# Redesigning a Minibinder for RidA, One Replacement at a Time

## The starting design and its target

The target is reactive intermediate/imine deaminase A (RidA) from Synechococcales, a member of a widespread enzyme family that clears reactive imine and enamine intermediates from metabolism. The sequence used here may be only one domain of the protein.

Target sequence: MPLERHPIRTQNANQPVASYSQGYQIGQFVFVSGQMPVDPATNQTVEGGSAEHTRQCLKNVFGVLQEAGCTYRDVGQAVVYMTNIDEIEDMDAVWKEFFPDPDNYCSRAVIGISKLVVGARIEISCIAIKG

The binder is a minibinder of 78 residues.

Starting design: SLYVPVHPAGDPKAEKYAQKAAAGGPFDAEEQEYAKQQFMRNLEAMKAKAKSPKNKEAIDEFLRLIENGEIEVEFAHQ

Predicted starting complex, target first:
């Protein structure tokens, strides 16, 4: 039996500017599309460095997760794109605010890249399993 | 913490694909296959870390559906 994609939409994450969903669900799997550090209330990239950008990206990720009925404990894999890898400690400090239980850390890939859109220093996507 | 990299540092394909994914794609067929293989590796890592037999079974079933072509996973959509 083929599984269908179910789009996830919420006002608690940045609104897509391209033809794709903020996230989607396939069976028990929830895929959160790459979230930019855009404040959904202002539709603008937040000011600051990687810490401030990580916080807004994670707020947006958690907005999508909550709409799908997930918590941070359901996240199995995340990808963090950084334009300045030297700021990884700033990113990680904020990460721990959202993923506070070291016995429940997901798999995380941190990738240095040359540029992100909208002046972003950080972009975050993830995969969760509803349980 | 377990980190699953896209590719080792210094692989030009990995860096190029990560940069294109961050820009929103789109991916061509070769790029989709590369991303799919990365995704499959990530699922195996999630399975290895999963504490619940139910979650391990869910991952195994998802992998089987992908392998059998019953679902397709697409990356970097425009």
């Amino acid at each position: 039996m083929p599984l269908e994609r179910h789009p996830i939409r919420t006002q608690n994450a940045n609104q897509p500017v391209a033809s794709y969903s903020q996230g989607y669900q396939i069976g028990q799997f929830v895929f959160v599309s790459g979230q930019m550090p855009v404040d959904p209330a202002t539709n603008q990239t937040v000011e600051g460095g990687s810490a401030e950008h990580t916080r807004q990206c994670l707020k947006n990720v958690f907005g999508v997760l909550q709409e799908a009925g997930c918590t941070y404990r359901d996240v199995g894999q995340a990808v963090v794109y950084m334009t300045n890898i030297d700021e990884i400690e700033d990113m990680d400090a904020v990460w721990k605010e959202f993923f506070p239980d070291p016995d429940n850390y997901c798999s995380r890939a941190v990738i240095g890249i040359s540029k992100l859109v909208v002046g972003a220093r950080i972009e975050i996507s993830c995969i969760a399993i509803k349980g | 913490s377990l980190y699953v990299p896209v590719h080792p540092a210094g692989d030009p394909k990995a860096e190029k694909y990560a940069q294109k994914a961050a820009a929103g794609g789109p991916f061509d067929a070769e790029e989709q296959e590369y991303a799919k293989q990365q995704f499959m590796r990530n699922l195996e890592a999630m399975k290895a870390k999963a504490k619940s037999p139910k979650n391990k079974e869910a991952i195994d079933e998802f992998l089987r559906l992908i392998e059998n072509g019953e679902i397709e996973v697409e990356f970097a959509h425009q």

Its chain begins with a short strand (strand 1), continues through three helices, and ends with a second strand (strand 2) and a short tail. As for how it sits on RidA, the model gave no placement that could be trusted, so none of its residues can be assigned a partner on the target at the outset.

Structures and outcomes alike were computed, by comparing the interfaces a prediction model gave before and after each change; nothing was measured. Each step below applied one or two replacements to the best design so far, and a replacement was kept only if the prediction improved.

## Step 1: L2S and Q19R

Two binder residues changed together. Leu2, a greasy residue in strand 1, became the small, polar Ser, and Gln19, a neutral polar residue in helix 1, became the longer, positively charged Arg. Neither old residue had a dependable partner on the target.

Computed binding went down, so both replacements were dropped. The new model was no more settled than the old one, so the contacts cannot explain the loss or say which replacement caused it.

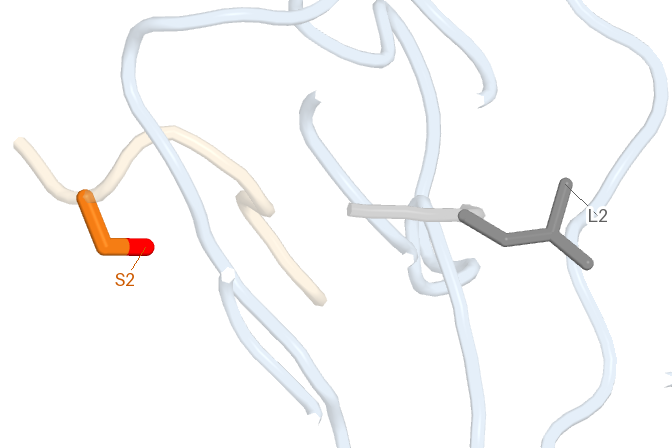
Close-up of L2S, with the old side chain in gray, the new one in orange and the old binder laid onto the new pose; no target residue is close enough to be drawn. Only one of the repeated predictions is pictured each time, with dashes for its possible hydrogen bonds; the discussion ignores those that don't recur across predictions.

## Step 2: E74Q

Glu74 sits in strand 2 of the binder. Replacing it with Gln kept the size almost unchanged but removed a negative charge. The old residue's surroundings were unresolved.

The prediction hardly moved, and the best design so far stayed as it was. Gln74 made no lasting contact with the target, which fits a position where the charge matters little to the modelled interface.

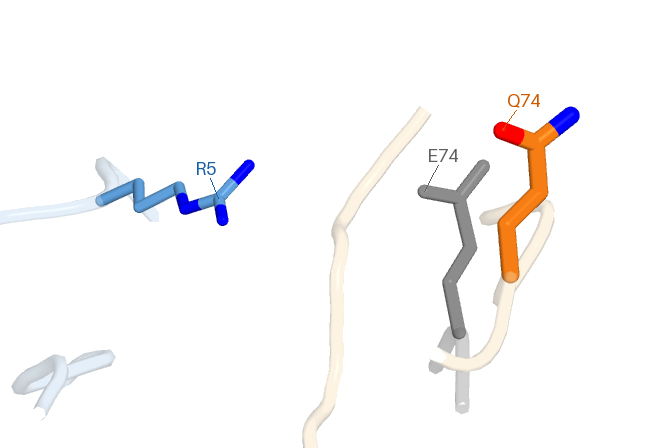
Close-up of E74Q, with Arg5 of the target.

## Step 3: Q19F

Gln19 in helix 1 changed again, this time alone and to Phe, which exchanges a polar side chain for a large aromatic one. As before, its partners on the target were undefined.

This replacement was predicted to destabilize the complex and was not kept. Phe19 had no reliable placement either, so a cause cannot be read from the contacts.

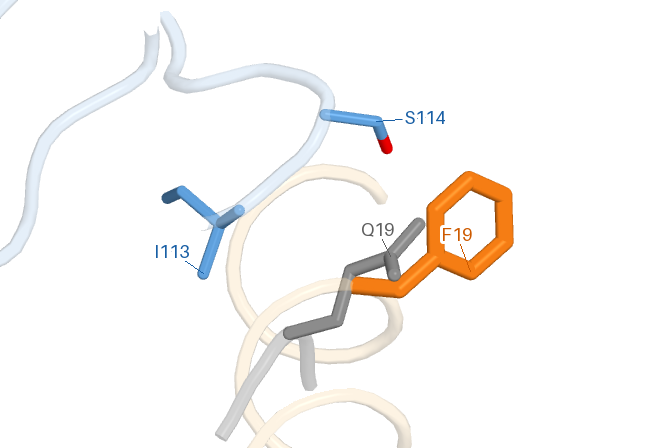
Close-up of Q19F, with Ile113 and Ser114 of the target.

## Step 4: Y3L and Q19R

In strand 1, Tyr3 became Leu, losing its aromatic ring and hydroxyl group. In helix 1, Gln19 became Arg, as in the first step. Neither starting residue had an assigned contact.

Computed binding fell, and both positions reverted. With the binder still loosely placed in the model, the separate effects of Leu3 and Arg19 cannot be told apart.

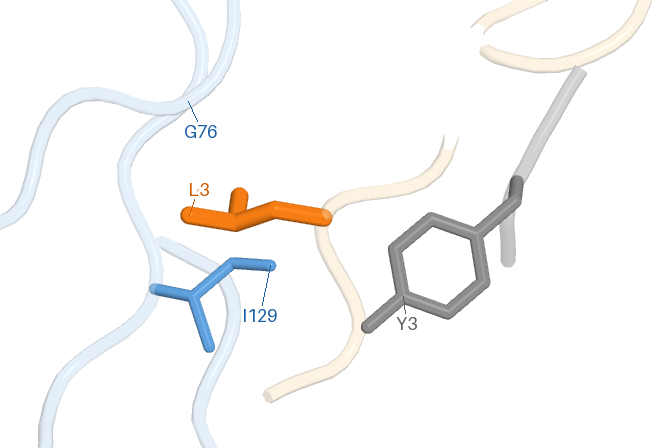
Close-up of Y3L, with the old binder laid onto the new pose and Gly76 and Ile129 of the target.

## Step 5: E70Q

Glu70 lies in the loop just before strand 2. Gln is nearly the same size but carries no charge. No contact with the target could be assigned to the old residue.

The outcome was about level with the best design so far, which was left unchanged. Gln70 also lacked a trustworthy position. The likeliest reading is that a negative charge here adds little to predicted binding.

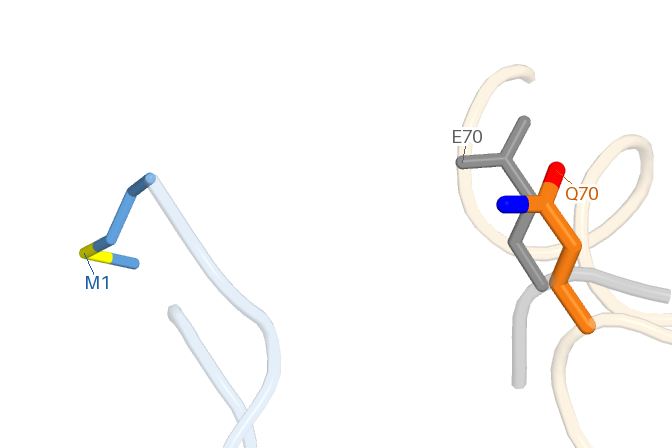
Close-up of E70Q, with Met1 of the target.

## Step 6: A58G and E70A

Ala58, in helix 3, became Gly, losing its only side-chain carbon. Glu70, in the loop before strand 2, became Ala, losing both charge and length. Neither had a defined partner beforehand.

The pair was predicted to weaken the complex, and neither replacement was carried forward. Contacts offer no explanation, since both new residues were as poorly placed as the old. Gly does tend to loosen a helix, which may have contributed, but the pair was not separated.

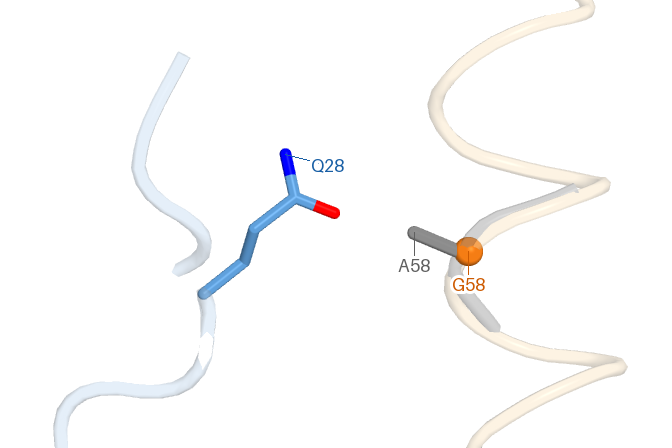
Close-up of A58G, with Gln28 of the target.

## Step 7: Y3L and M46S

Tyr3 in strand 1 again became Leu, now alongside a change in helix 2, where the long, greasy Met46 became the short, polar Ser. The target contacts of both old residues were unresolved.

Predicted affinity dropped, and the best design so far kept Tyr3 and Met46. The model still gave no firm placement, so the loss cannot be assigned to either replacement.

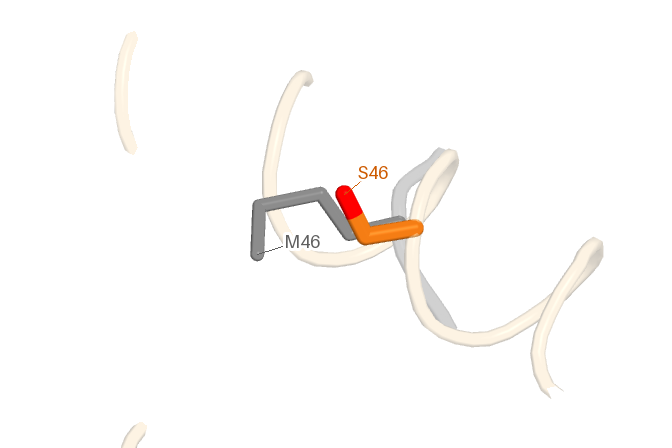
Close-up of M46S, with the old binder laid onto the new pose; no target residue is close enough to be drawn.

## Step 8: N55K

Asn55 sits near the start of helix 3. Replacing it with Lys gave a longer side chain with a positive charge. The neutral Asn had no dependable contact to lose.

Computed binding went up by a large margin, and Lys55 was carried forward. The binder now had a well-defined placement. Lys55 formed a salt bridge with the target's Asp74 and lay against Ile129 and Gly131. The probable reason is charge: a positive side chain meets a negative one that neutral Asn could not pair with in the same way.

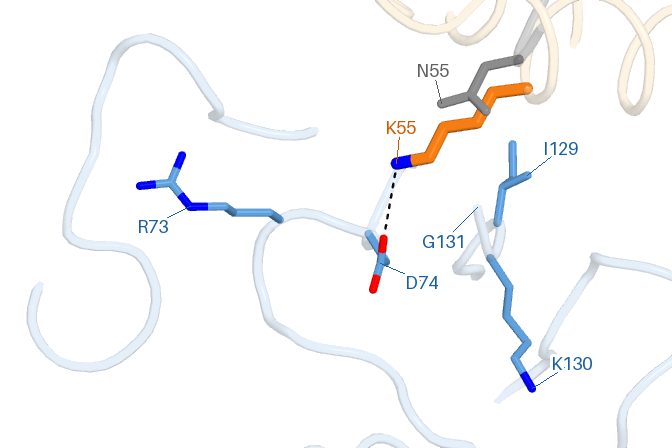
Close-up of N55K, with Arg73, Asp74, Ile129, Lys130 and Gly131 of the target.

## Step 9: M46F and K51S

Met46, in helix 2, rested on Gly76 and Gln77 of the target. Lys51, in the loop after that helix, only grazed the target's Asp103 and Asn104. Met46 became the bulkier, aromatic Phe, and Lys51 became the short, neutral Ser.

Together they were predicted to destabilize the complex, and both were discarded. Phe46 reached Val75, Gly76 and Ile129, but Ser51 touched nothing steadily. Elsewhere, binder residues Glu15, Gln19 and Ile59 lost contacts with the target's Gly112, Ser114 and Phe29. The new contacts at Phe46 apparently did not make up for these losses, though the two replacements cannot be judged separately.

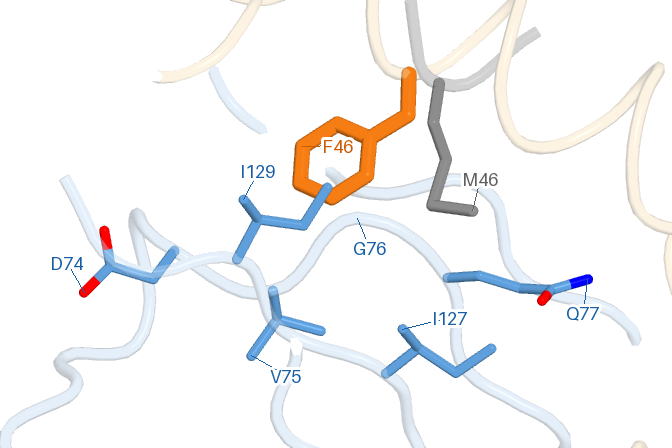
Close-up of M46F, with Asp74, Val75, Gly76, Gln77, Ile127 and Ile129 of the target.

## Step 10: A58V

Ala58, in helix 3, lay against the target's Gln28. Val is also greasy, but larger.

The complex came out weaker in the prediction, and Ala58 stayed. Val58 kept Gln28 and added Phe29, yet the whole binder moved on the target. Pro5 lost its contact with the target's Tyr24, and Ile59 lost Phe29. A plausible reason is size: the extra bulk may have pushed neighboring parts of the interface out of place.

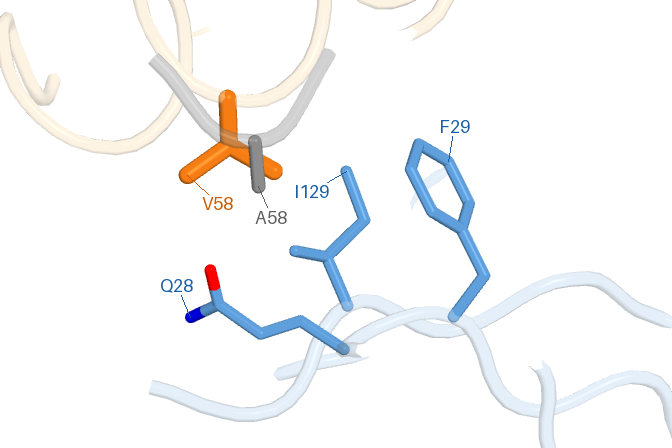
Close-up of A58V, with Gln28, Phe29 and Ile129 of the target.

## Step 11: Q78H

Gln78 is the binder's last residue, in the tail after strand 2, and it had no steady contact with the target. His replaced one polar side chain with another, this one carrying an aromatic ring.

The replacement was predicted to stabilize the complex, and His78 joined Lys55 in the best design so far. It made a hydrogen bond to the target's Glu123 and lay against the same residue. This new polar contact with an acidic side chain probably accounts for the gain.

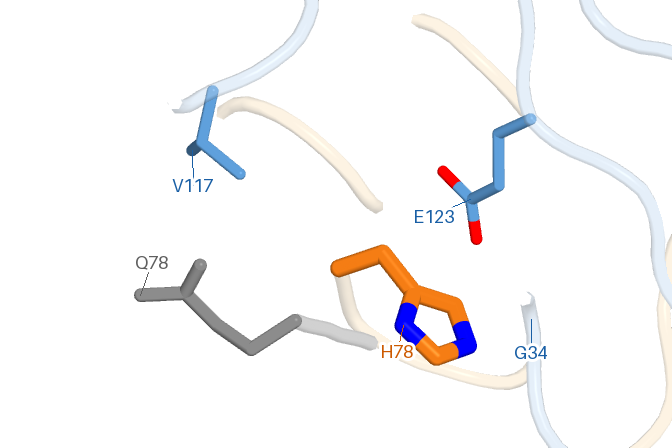
Close-up of Q78H, with Gly34, Val117 and Glu123 of the target.

## Step 12: A14E

Ala14, at the start of helix 1, was in contact with Ile111 of the target. Glu is longer and negatively charged.

Computed binding went down, and Ala14 was retained. Glu14 had no steady partner on the target. Met46 picked up a contact with the target's Ile129, while His7 lost a hydrogen bond to Ser125. A charged side chain is a poor match for greasy Ile111, which is the likely problem.

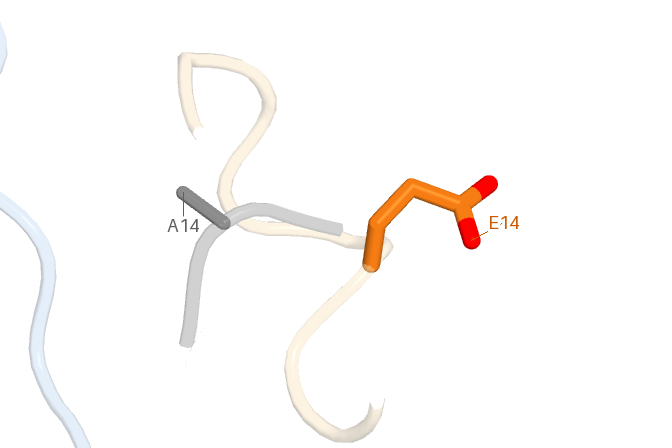
Close-up of A14E, with the old binder laid onto the new pose; no target residue is close enough to be drawn.

## Step 13: L43M

Leu43, in helix 2, sat against the target's Phe29. Met is similarly greasy, but unbranched and more flexible.

The predicted loss was large, and Leu43 stayed. Met43 still touched Phe29, but the binder settled differently. Strand 1 lost contacts from Leu2, Tyr3 and Pro5 to the target's Leu3, Arg5 and Tyr24. Gln19, Ala22 and Lys51 gained some in return. The lost strand contacts may be part of the story, but the contacts do not explain why so mild a replacement cost so much.

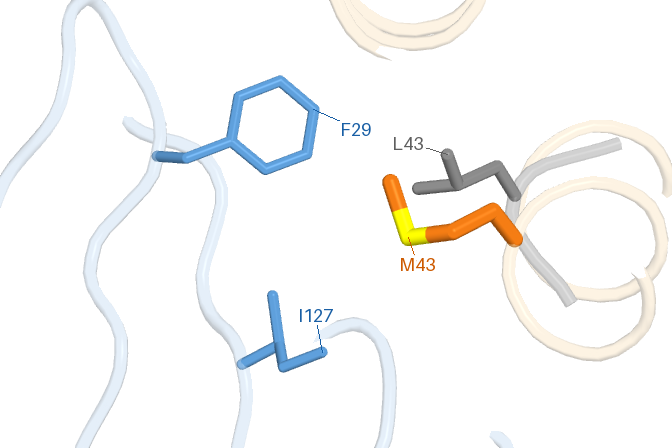
Close-up of L43M, with Phe29 and Ile127 of the target.

## Step 14: P26K and L65Y

Pro26, in the loop after helix 1, had no steady contact with the target. Leu65, near the end of helix 3, lay against the target's Leu3. Pro26 became the charged Lys, and Leu65 became the larger, aromatic Tyr.

The pair raised predicted affinity, and both were carried forward. Lys26 still met nothing on the target, and Tyr65 kept the contact with Leu3. In helix 1, Glu15 moved from Gly112 to Ile111, Ala14 let go of Ile111, Ala22 reached Ile113, and the side chain of Gln19 made a hydrogen bond to the backbone of Gly112. The rearranged helix 1 contacts may underlie the gain, but nothing shows which replacement was responsible.

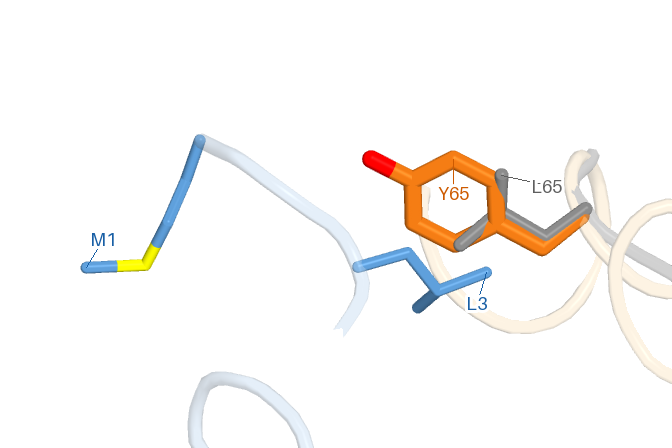
Close-up of L65Y, with Met1 and Leu3 of the target.

## Step 15: H7Y and A45Q

His7, in the loop after strand 1, touched Val79, Tyr81 and Ser125 of the target and made a hydrogen bond to Tyr81. Ala45, in helix 2, had no steady contact. His7 became the larger Tyr, and Ala45 became the longer, polar Gln.

The prediction worsened, and neither was kept. Tyr7 made a hydrogen bond to the backbone of the target's Gly34 and still met Tyr81 and Ser125, but it lost Val79 and the hydrogen bond to Tyr81. Gln45 found no partner. Those losses at position 7 are a possible cause, although A45Q was never tested alone.

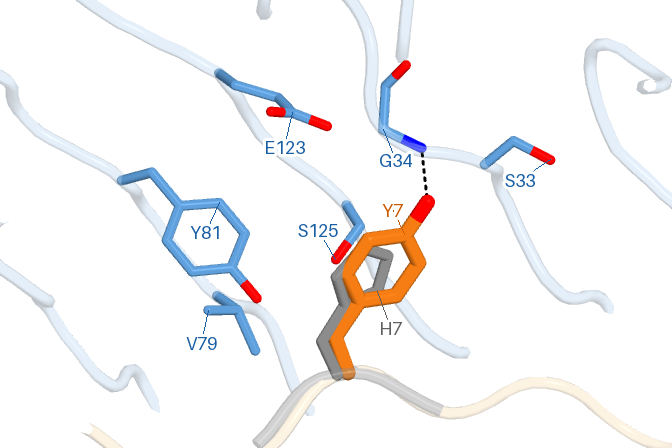
Close-up of H7Y, with Ser33, Gly34, Val79, Tyr81, Glu123 and Ser125 of the target.

## Step 16: E15L

Glu15, in helix 1, lay against the target's Ile111. Leu is shorter and greasy, with no charge.

This was predicted to destabilize the complex, so Glu15 remained. Leu15 made only slight contact with Ile111, and Leu2 lost its contact with the target's Arg5. On greasiness alone Leu should have suited Ile111; its shorter reach may be why it did not.

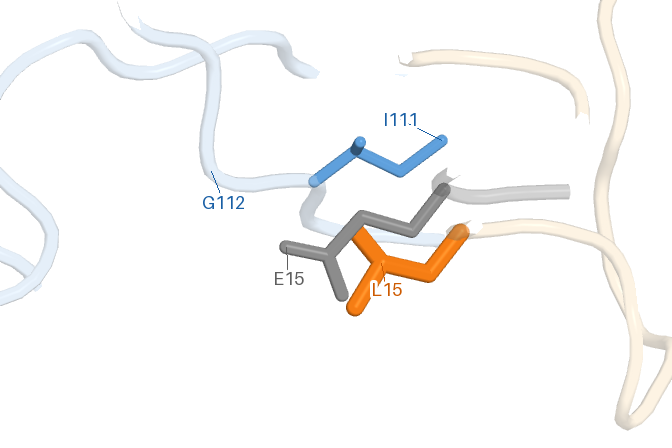
Close-up of E15L, with Ile111 and Gly112 of the target.

## Step 17: F62M

Phe62, in helix 3, covered Ile26, Phe29 and Phe31 of the target. Met is also large and greasy, but has no ring.

Predicted binding was essentially unchanged, and Phe62 was retained. Met62 kept Phe29 and Phe31 but gave up Ile26, while Lys54 gained a contact with the target's Gly131. Both side chains are bulky and nonpolar, which probably explains why either serves.

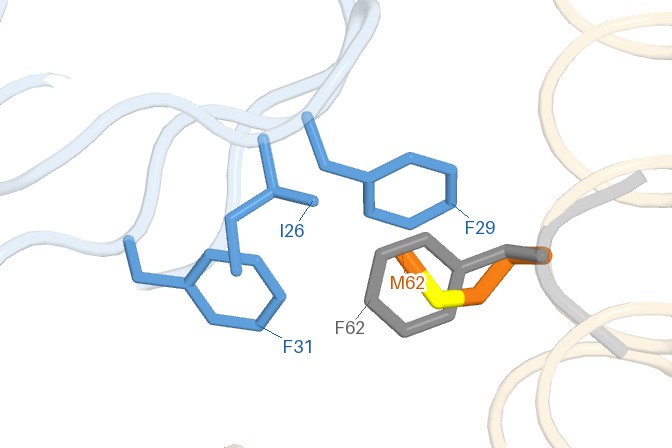
Close-up of F62M, with Ile26, Phe29 and Phe31 of the target.

## Step 18: L43F

Leu43, in helix 2, was still resting on the target's Phe29. This time it became Phe, which is larger and aromatic.

The computed complex was weaker, and Leu43 stayed once more. Phe43 held Phe29 and added Ile127, and Ala58 gained Phe29. Against that, Phe39 lost Ile127, Glu15 lost Ile111, and Gln19 lost its hydrogen bond to the backbone of Gly112. The larger ring may have taken over Phe39's place beside Ile127, leaving little net benefit there.

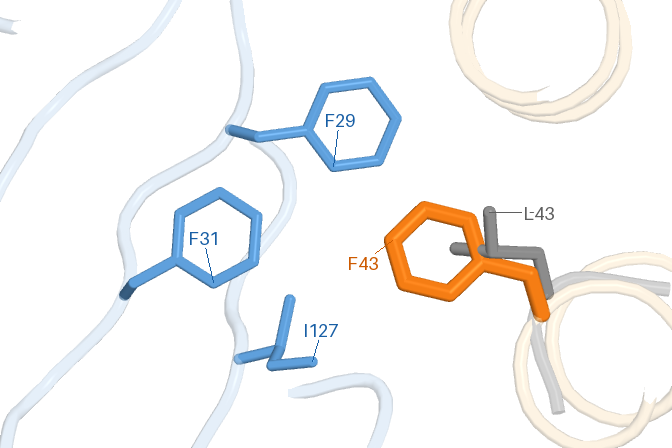
Close-up of L43F, with Phe29, Phe31 and Ile127 of the target.

## Step 19: N42Q and F62M

Asn42, in helix 2, touched the target's Gln77, and Phe62, in helix 3, covered Ile26, Phe29 and Phe31. Asn42 became Gln, which is one carbon longer with the same polar group, and Phe62 became Met again.

The result was on a par with the best design so far, which was not altered. Gln42 still met Gln77, and Met62 again kept Phe29 and Phe31 but not Ile26. Leu2 gained the target's Glu4, and Lys54 gained Gly131. Since F62M alone had also made little difference, N42Q seems to add little, as expected for such similar side chains.

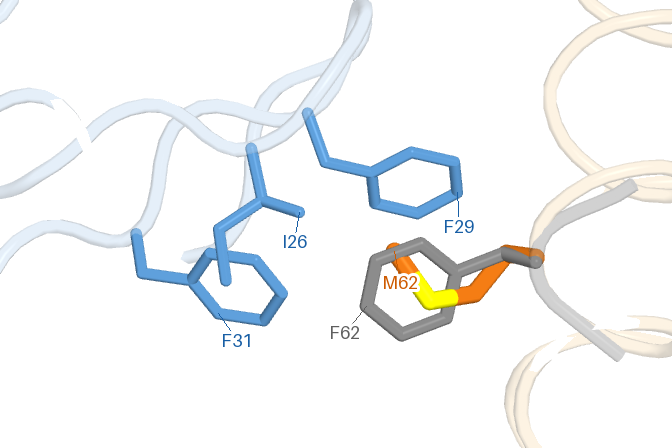
Close-up of F62M, with Ile26, Phe29 and Phe31 of the target.

## The final design

The overall best is the design from Step 14, which carries N55K, Q78H, P26K and L65Y. Its predicted binding is far better than that of the starting design, and its modelled placement is well defined.

Final design: SLYVPVHPAGDPKAEKYAQKAAAGGKFDAEEQEYAKQQFMRNLEAMKAKAKSPKKKEAIDEFLRYIENGEIEVEFAHH

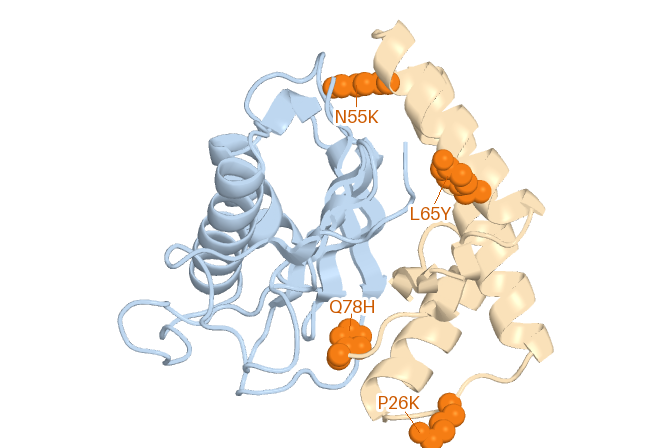
The whole final complex, with the target in pale blue, the binder in pale orange, and the side chains that differ from the start as orange spheres.

## What this target wants from a binder

The predictions favor a greasy core edged with a few well-placed polar contacts. At the center, the target's Ile26, Phe29, Phe31, Ile127 and Ile129 call for nonpolar side chains, supplied by Val4 in strand 1, Phe39 and Leu43 in helix 2, and Ile59 and Phe62 in helix 3. Position 62 accepts Phe or Met. Position 43 is stricter: Leu was favored over both Met and Phe, even though all three touched Phe29.

At the edges, charge and hydrogen bonding count. The clearest single lesson is position 55, where a positive Lys suits the target's Asp74. His78 suits Glu123. Gln19 is favored over Phe, and probably over Arg, which was tried only in company. In the final model its side chain holds the backbone of Gly112. His7, beside Tyr81, looks better than Tyr, though that test included a second replacement.

Small or closely fitted positions deserve care. Ala58, against Gln28, is favored over the larger Val; Gly also did poorly there, but only together with E70A. Near Ile111, Ala14 is favored over charged Glu, yet Glu15 is favored over greasy Leu, so greasiness alone is no reliable guide. Met46 looks worth keeping, although both of its replacements were tested in pairs. Tyr65 is a reasonable choice against Leu3, with the doubt that it arrived together with Lys26.

What to avoid, then, is extra bulk at position 58, a charge at position 14, and any change at position 43 made on the assumption that similar side chains are interchangeable. Positions 70 and 74 tolerated the loss of a negative charge, but they were tested before the binder had a settled placement. A new contact is also not enough by itself: several replacements gained one locally while the interface lost others elsewhere, and the prediction fell.